# A minibinder against a DUF2750 protein

The target is a DUF2750 domain-containing protein from Alteromonadaceae.

Target sequence: MTQTFSDLIAMDAEQRAEYTFTALLSQGQLWGLTQKAVWAMLSAEGDACTPLFPDQQTAQHWSDVHFPGAKARAISLDELQNTLFSQWQPDEVMLMLFPVVREEDAIVVKIDEMQQAIAEEQAR

The starting design is a 68-residue minibinder: SPKMLIILPNYSEKAAEKALERALEKLERRGEPPPEIEDYFDDEGRRRILLRNVEGEEILLIVLPPRQ

Here is the predicted structure of the unmutated complex.
């Protein structure tokens, strides 16, 4: 089931997080932001948070407005689980799921919470 | 290139100090020696706070936008 860009950004934060999680499992990927080959982070209460998006358009649109100079980059489920989570976890990086406004209303989750959610869904 | 890049959307010294403080706390919890900290302005007027470990590796860069 495909929804338009306007439909996606009109969702509330909980809906956007669920949509992004569903997209990860159904499409086998999600999208992050890089600048000069380094993962771009925001700071939330001093903690590093990396924004993640369900598709290229939502990632690039947010980046063009709120994070100039960053570029949307696809992340496969395999790369996320087997490479990026282990690279990010020592620095306690949090995952910001599908932000749409500058002053964040997006759901932020810990990596271990996301790993658990993925494992539970894959076990079904 | 640094291991991690944090970009602040607005010029805020408090936000930059908080991000730096949390990064230093995380390093300390891992038993890491205190990093070298370089705090400077780039050619575009953006403040950059760069942390290097004792091996000289760039581990964190915090970037603030130009002042308004």
């Amino acid at each position: 089931m495909t929804q338009t860009f306007s439909d996606l950004i009109a969702m509330d934060a909980e809906q956007r997080a669920e949509y992004t999680f569903t997209a990860l499992l159904s499409q086998g990927q999600l999208w992050g932001l890089t600048q000069k080959a380094v993962w771009a982070m925001l700071s939330a209460e001093g903690d590093a948070c990396t924004p993640l998006f369900p598709d290229q358009q939502t990632a690039q649109h947010w980046s063009d407005v709120h994070f100039p100079g960053a570029k949307a980059r696809a992340i496969s489920l395999d790369e996320l689980q087997n490479t990026l989570f282990s690279q990010w976890q020592p620095d306690e990086v949090m995952l910001m799921l599908f932000p749409v406004v500058r002053e964040e209303d997006a759901i932020v989750v810990k990596i271990d919470e996301m790993q658990q959610a993925i494992a539970e869904e894959q076990a079904r | 290139s640094p291991k991690m890049l944090i970009i602040l959307p607005n010029y805020s010294e408090k936000a930059a100090e908080k991000a730096l403080e949390r990064a230093l706390e995380k390093l300390e919890r891992r038993g890491e020696p205190p990093p070298e900290i370089e705090d400077y302005f780039d050619d575009e007027g953006r403040r950059r706070i760069l942390l290097r470990n004792v091996e000289g590796e760039e581990i964190l860069l915090i970037v603030l936008p130009p002042r308004q």

The site on the target combines strands bearing V38, W39, M41 and A48 with an acidic region made of E45, D47, D91 and E92. The binder's first strand pairs with the target's backbone at M41, while its first helix faces the acidic residues. All structures and binding outcomes here are computed predictions, not measurements.

Each design is made from the running best and compared with it, and its changes are carried forward only if it does better.

## The binder's first helix and the loop before it

Should K18Y be considered a gain-of-binding change? In the binder's first helix, K18 lies against the target's E45 and G46. No, predicted binding is about the same, so the starting design remains the running best. Y18 touches only E45, and the binder's M4 picks up the target's A48. The lysine's charge seems dispensable here.

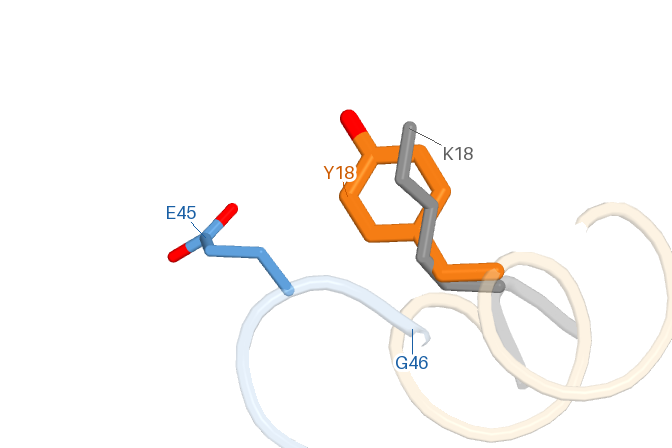
K18Y beside target E45 and G46, with the old side chain in gray, the new one in orange and target residues in blue. The close-ups each come from a single predicted structure, whose polar contacts are dashed; a bond that most other predictions lack is treated as absent in the text.

Does R22F strengthen the binder's hold on the target? One helical turn along, R22 rests on the target's G46 and forms a salt bridge with D47. No, binding is predicted to weaken. The design cannot be placed reliably on the target, so its contacts are unknown. The likely cost is the salt bridge, which an uncharged ring cannot supply.

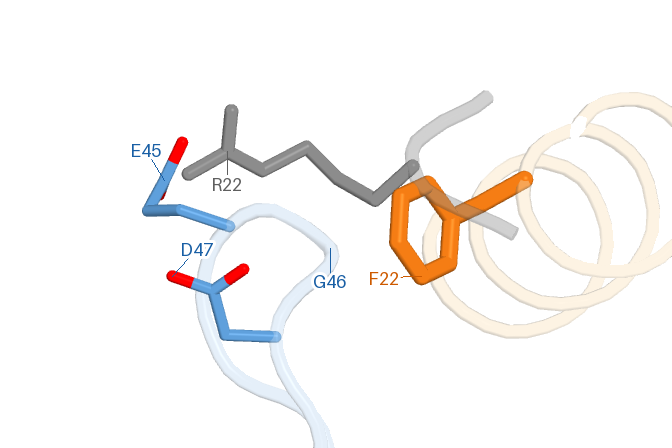
R22F with target E45, G46 and D47.

With N10Q and R30S, is binding tightened or loosened? The binder's loop residue N10 hydrogen-bonds to target R102, while R30, in the helix, bonds to the backbone of target P90 and forms a salt bridge with D91. Loosened, going by the prediction. No dependable binding arrangement emerges. Serine lacks arginine's reach and charge, but the longer amide at position 10 could also be responsible.

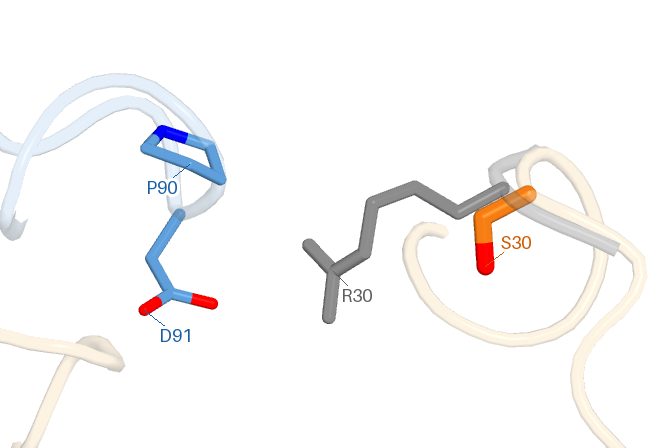
R30S laid onto the earlier design's pose, with target P90 and D91.

Should P9K with N10G count as a gain in binding? In the binder's loop, P9 only grazes target R102, the hydrogen-bond partner of N10. No, the design is expected to lose binding. Its position on the target is uncertain. Removing a proline and adding a glycine may make the loop too flexible, and glycine has no side chain to offer R102.

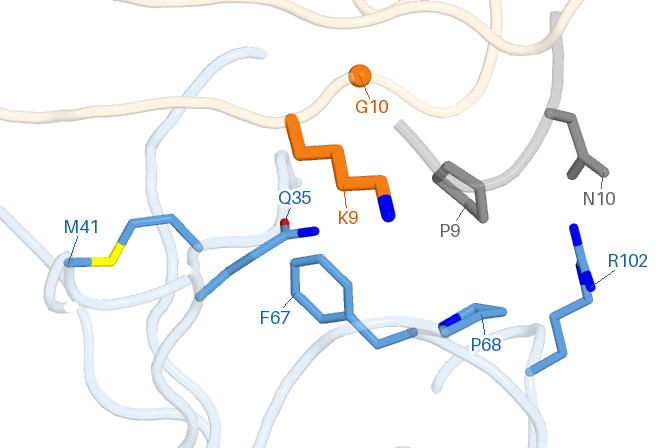
P9K and N10G laid onto the earlier design's pose, with target Q35, M41, F67 and R102.

Do A19N and K26N strengthen the binder's grip? Both sit in its first helix. A19 brushes the target's S43 and G46, while K26 forms a salt bridge with target D47, bonds to the backbone of D91 and leans on E92. No, modelled binding gets weaker. The new contacts are unresolved. A short, neutral asparagine probably cannot do the work of K26, though A19N may contribute too.

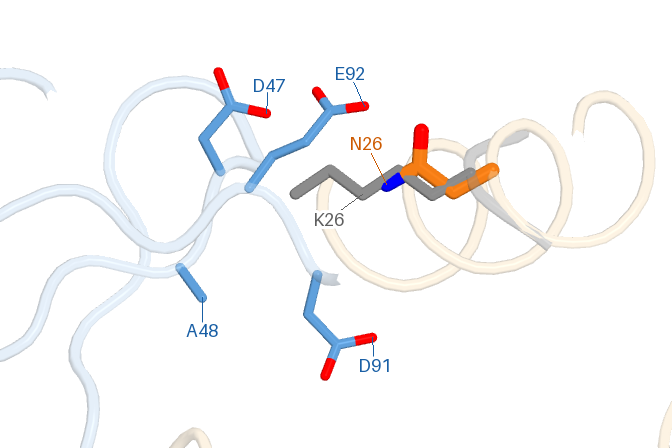
K26N laid onto the earlier design's pose, with target D47, D91 and E92.

Do N10S and A19Y tighten or loosen binding? They replace the loop asparagine that bonds to target R102 and the helix alanine that skims target S43 and G46. They are predicted to loosen it. With no trustworthy complex to inspect, the reason is tentative: serine may fall short of R102, or tyrosine may crowd a space suited to alanine.

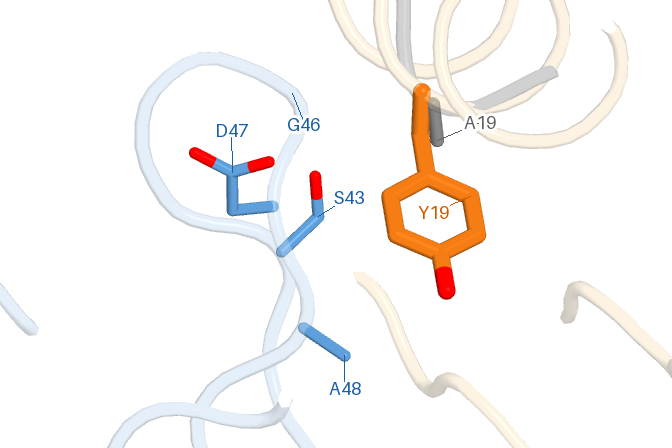
A19Y with target S43, G46, D47 and A48.

Is N10D a gain-of-binding change? It alters only the binder's hydrogen-bond partner for target R102. No, computed binding falls. The design has no well-defined placement, even though aspartate might seem a natural match for arginine. The loop may need the neutral amide, or added negative charge may be unwelcome near so acidic a target.

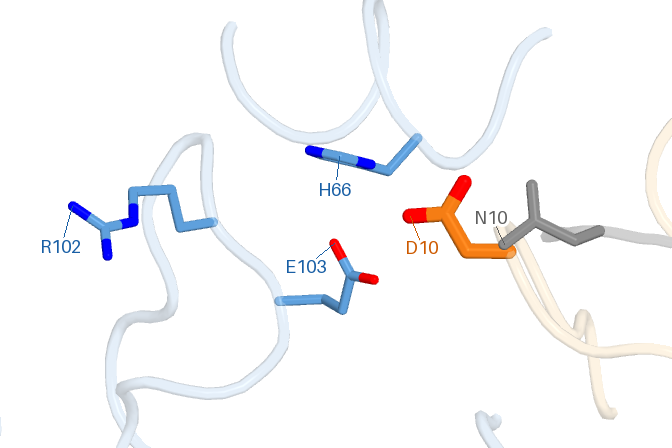
N10D with target H66, R102 and E103.

Do A23Y and E28K strengthen how the binder holds on? Neither A23 nor E28, both in its first helix, has a steady contact with the target. Yes, predicted binding strengthens, and both changes enter the running best. Y23 lies against target D91, while K28 makes no lasting contact. The binder's M4 also reaches target A48, as it did without benefit under K18Y. The added ring surface or the more positive charge could explain the gain, and this design cannot separate them.

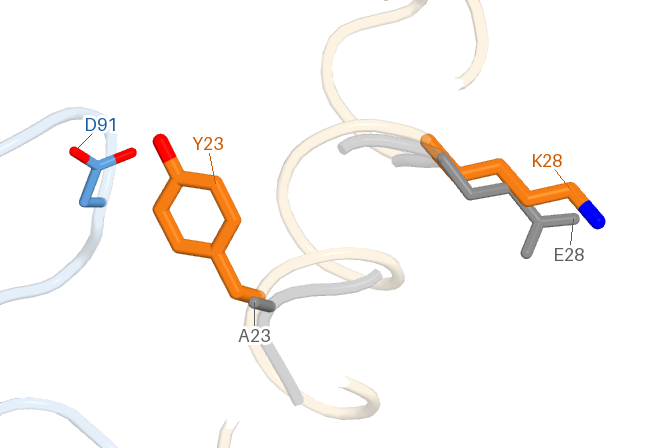
A23Y and E28K with target D91.

With Y11F, is binding tightened or loosened? Y11, in the binder's loop, does not consistently touch the target. Greatly loosened, according to the prediction. No reliable complex is found, and the interface contacts do not explain why. Since only a hydroxyl is removed, that group may help hold the binder's own loop in shape.

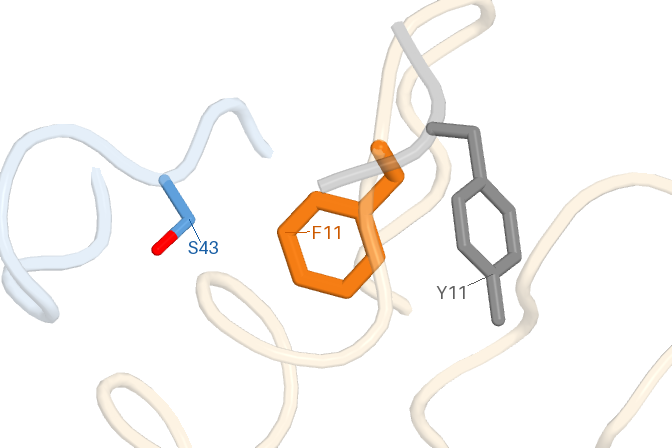
Y11F with target S43.

## The paired strand and the charges around it

Should M4L with I6M be considered a gain in binding? The binder's M4, just ahead of its first strand, nestles against target M41, A48 and D91, and I6, within the strand, touches A48. No, a loss is predicted. Where the new side chains sit is unclear. Both remain hydrophobic, which suggests that shape matters at one or both positions.

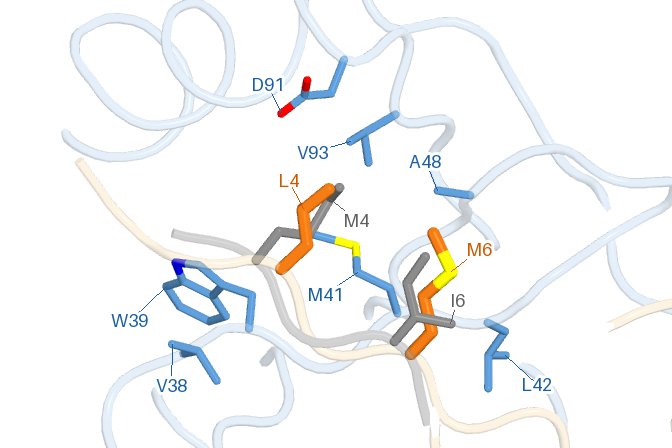
M4L and I6M with target residues including M41, A48 and D91.

Do L5W and R30L strengthen the hold on the target? The binder's strand residue L5 touches target Q35 and makes backbone hydrogen bonds with W39 and M41, while R30 engages target P90 and D91 from the helix. No, modelled binding gets far weaker. The design finds no convincing fit. A bulky tryptophan could disturb the strand pairing, and leucine cannot keep the salt bridge to D91.

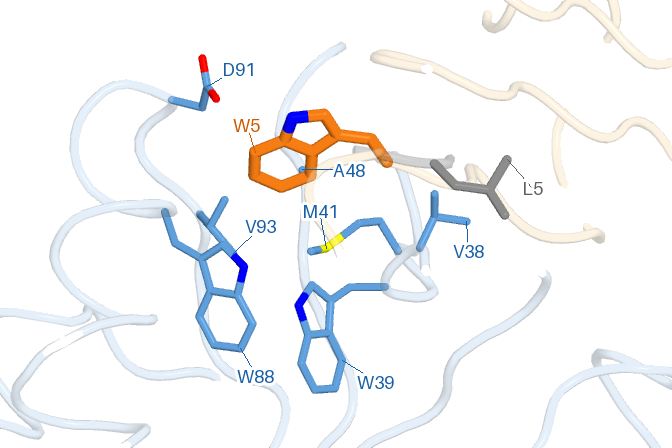
L5W with target residues including V38, W39 and M41.

With L8K and R29S, does binding tighten or loosen? The binder's L8, just past the strand, has a glancing contact with target S43, and R29, in the helix, forms a salt bridge with target E92. It loosens sharply in the prediction. The resulting contacts cannot be assigned. Losing the salt bridge, putting a charge in leucine's place, or both may be to blame.

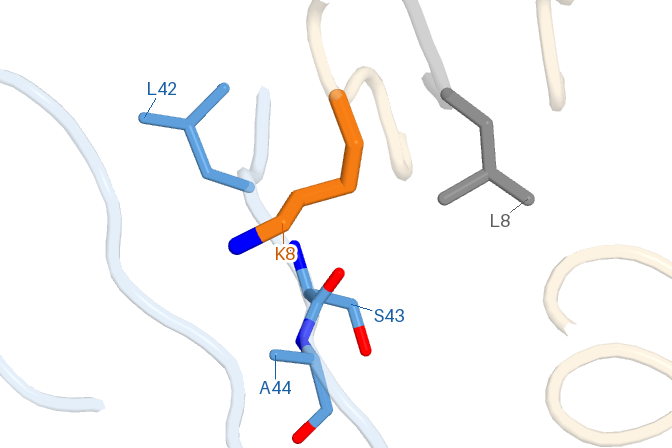
L8K with target L42, S43 and A44.

Should K26E count as a gain-of-binding change? From the binder's helix, K26 pairs with target D47, bonds to the backbone of D91 and lies against D91 and E92. No, a large loss is expected. No clear bound arrangement is predicted, but repulsion is the likely cause, since the change puts a negative charge among acidic side chains.

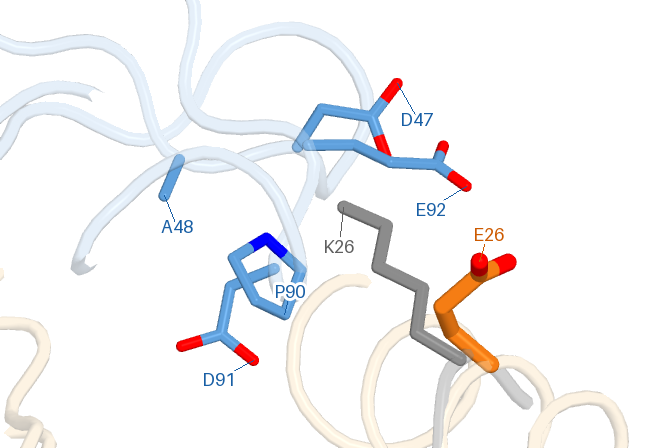
K26E laid onto the earlier design's pose, with target D47, D91 and E92.

Does M4R strengthen the binder's hold? Its loop methionine sits against target M41, A48 and D91. No, computed binding is much weaker. The arginine's placement is uncertain. Although D91 offers an opposite charge, the rest of this patch is largely nonpolar and probably accommodates a charged group poorly.

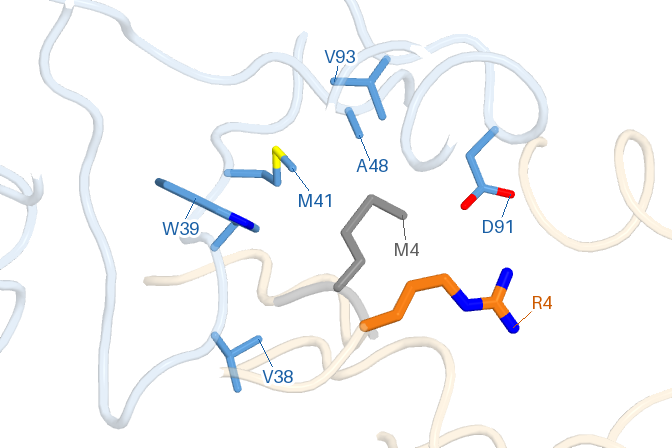
M4R laid onto the earlier design's pose, with target W39, M41, A48, D91 and V93.

With K3L, is binding tightened or loosened? K3, in the binder's opening loop, forms a salt bridge with target D91. Loosened, by the look of the prediction. The complex is too uncertain to show new contacts. Leucine cannot pair with a carboxylate, so the missing charge is a plausible explanation.

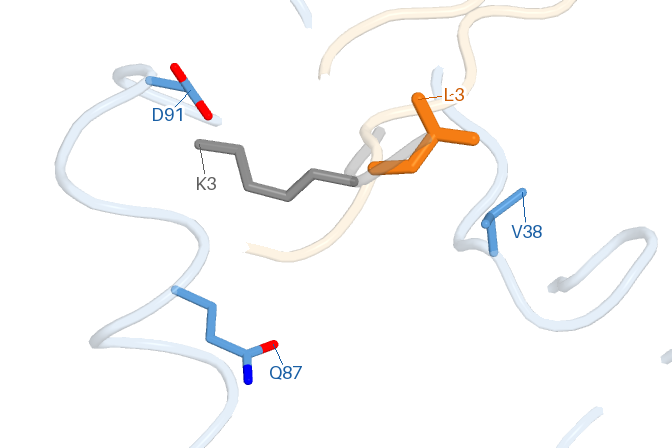
K3L with target V38, Q87 and D91.

## Behind the interface and at the ends of the paired strand

Should L61V be considered a gain-of-binding change? L61 belongs to the binder's fourth strand and has no steady contact with the target. Yes, the predicted gain is large, and V61 joins Y23 and K28 in the running best. V61 makes no steady target contact either. Elsewhere, binder M4 gains target V93 and binder I6 regains target S43, while binder K18 loses target G46. The effect appears indirect: a smaller side chain may let the binder's fold settle differently against the site.

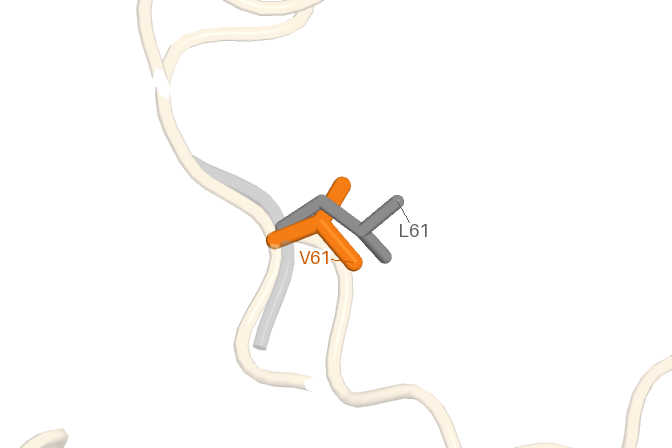
L61V, with no target residue close enough to be drawn.

Does L8V strengthen the binder's grip? This loop leucine only just reaches target S43. No, predicted binding becomes far weaker. V8 has no regular target contact, and binder M4 loses its contact with target V93. A shorter side chain that branches next to the backbone may shift the adjoining strand, with effects felt at its other end.

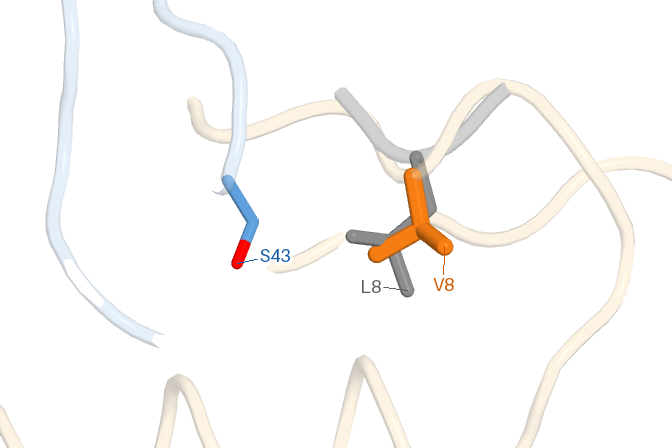
L8V with target S43.

With M4Y, is binding tightened or loosened? The binder's M4 now contacts target M41, A48, D91 and V93. Tightened, as modelled, and this design becomes the running best. Y4 keeps those contacts, reaches target W39 and hydrogen-bonds to D91, while binder Y23 gives up a hydrogen bond to D91. Tyrosine seems to suit this mixed patch, offering a broad ring to the nonpolar residues and a hydroxyl to the aspartate, without arginine's charge.

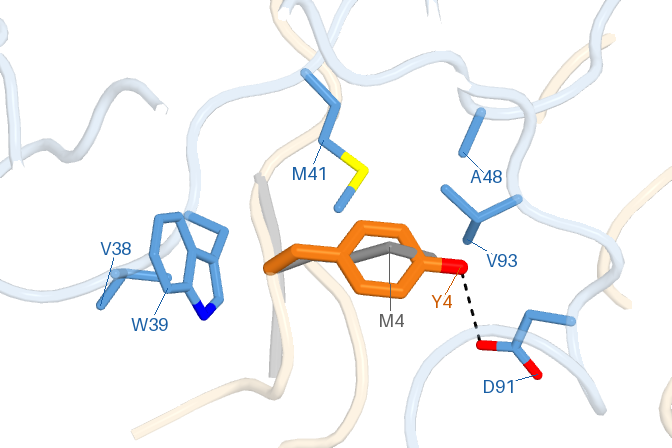
M4Y with target W39, M41, A48, D91 and V93.

Do L8E and K26R amount to a gain in binding? The binder's L8 lightly touches target S43, and K26 engages target D47, D91 and E92. No, the predicted loss is large. No dependable structure of the complex results. Arginine keeps the charge but may fit differently from lysine. Given the result for L8V, however, replacing L8 could be enough to explain the loss.

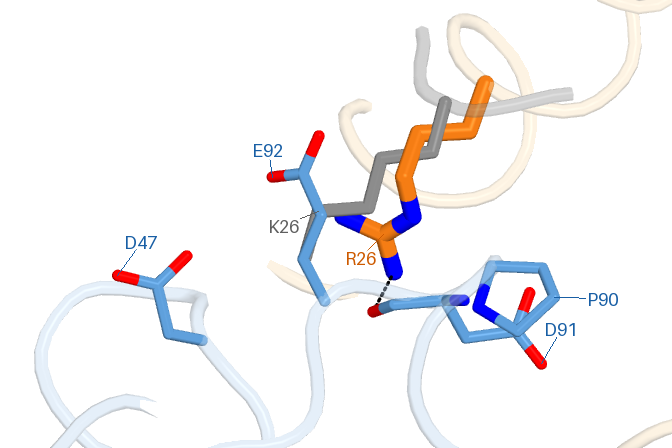
K26R laid onto the earlier design's pose, with target D47, P90, D91 and E92.

## The whole interface

The best design overall carries M4Y, A23Y, E28K and L61V, and is predicted to bind far better than the start, with a confidently modelled interface.

Final sequence: SPKYLIILPNYSEKAAEKALERYLEKLKRRGEPPPEIEDYFDDEGRRRILLRNVEGEEILVIVLPPRQ

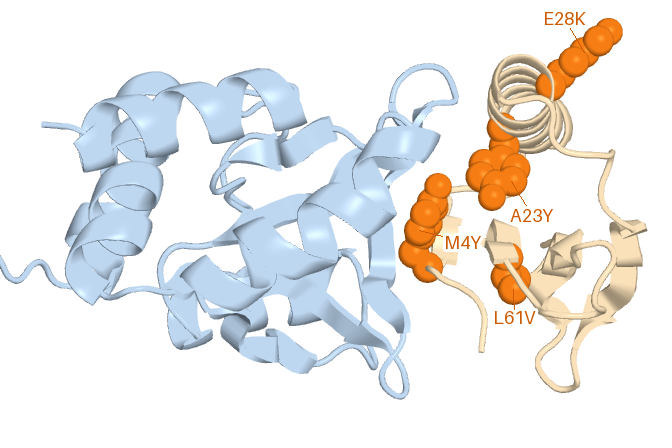
The final complex, with the target in pale blue, the binder in pale orange and side chains that differ from the start as orange spheres.

The predictions favor a hydrophobic binder strand that pairs with the target's backbone at W39 and M41. Along it, L5 meets target Q35 and V38, I6 meets S43 and A48, and I7 meets A40 and F67. Just before it, position 4 does best with tyrosine, an uncharged ring that can also hydrogen-bond to target D91.

They also favor long, positive side chains facing the target's acids: binder K3 and R30 toward D91, R22 and K26 toward D47, and R29 toward E92. Single changes support this at positions 3, 22 and 26, whereas positions 29 and 30 change only alongside others. Binder K18 pairs with target E45 in the final design, though it tolerates tyrosine in the starting one. Y23 and K28 are favored as a pair, and valine is preferred over leucine at position 61.

On the same predicted evidence, the changes to avoid in the binder are removing the positive charges that face target D47, D91 and E92, reversing the charge at position 26, and putting arginine at position 4. Its N10 is best kept, as are L8 and Y11, where even conservative changes bring large predicted losses despite little or no contact with the target.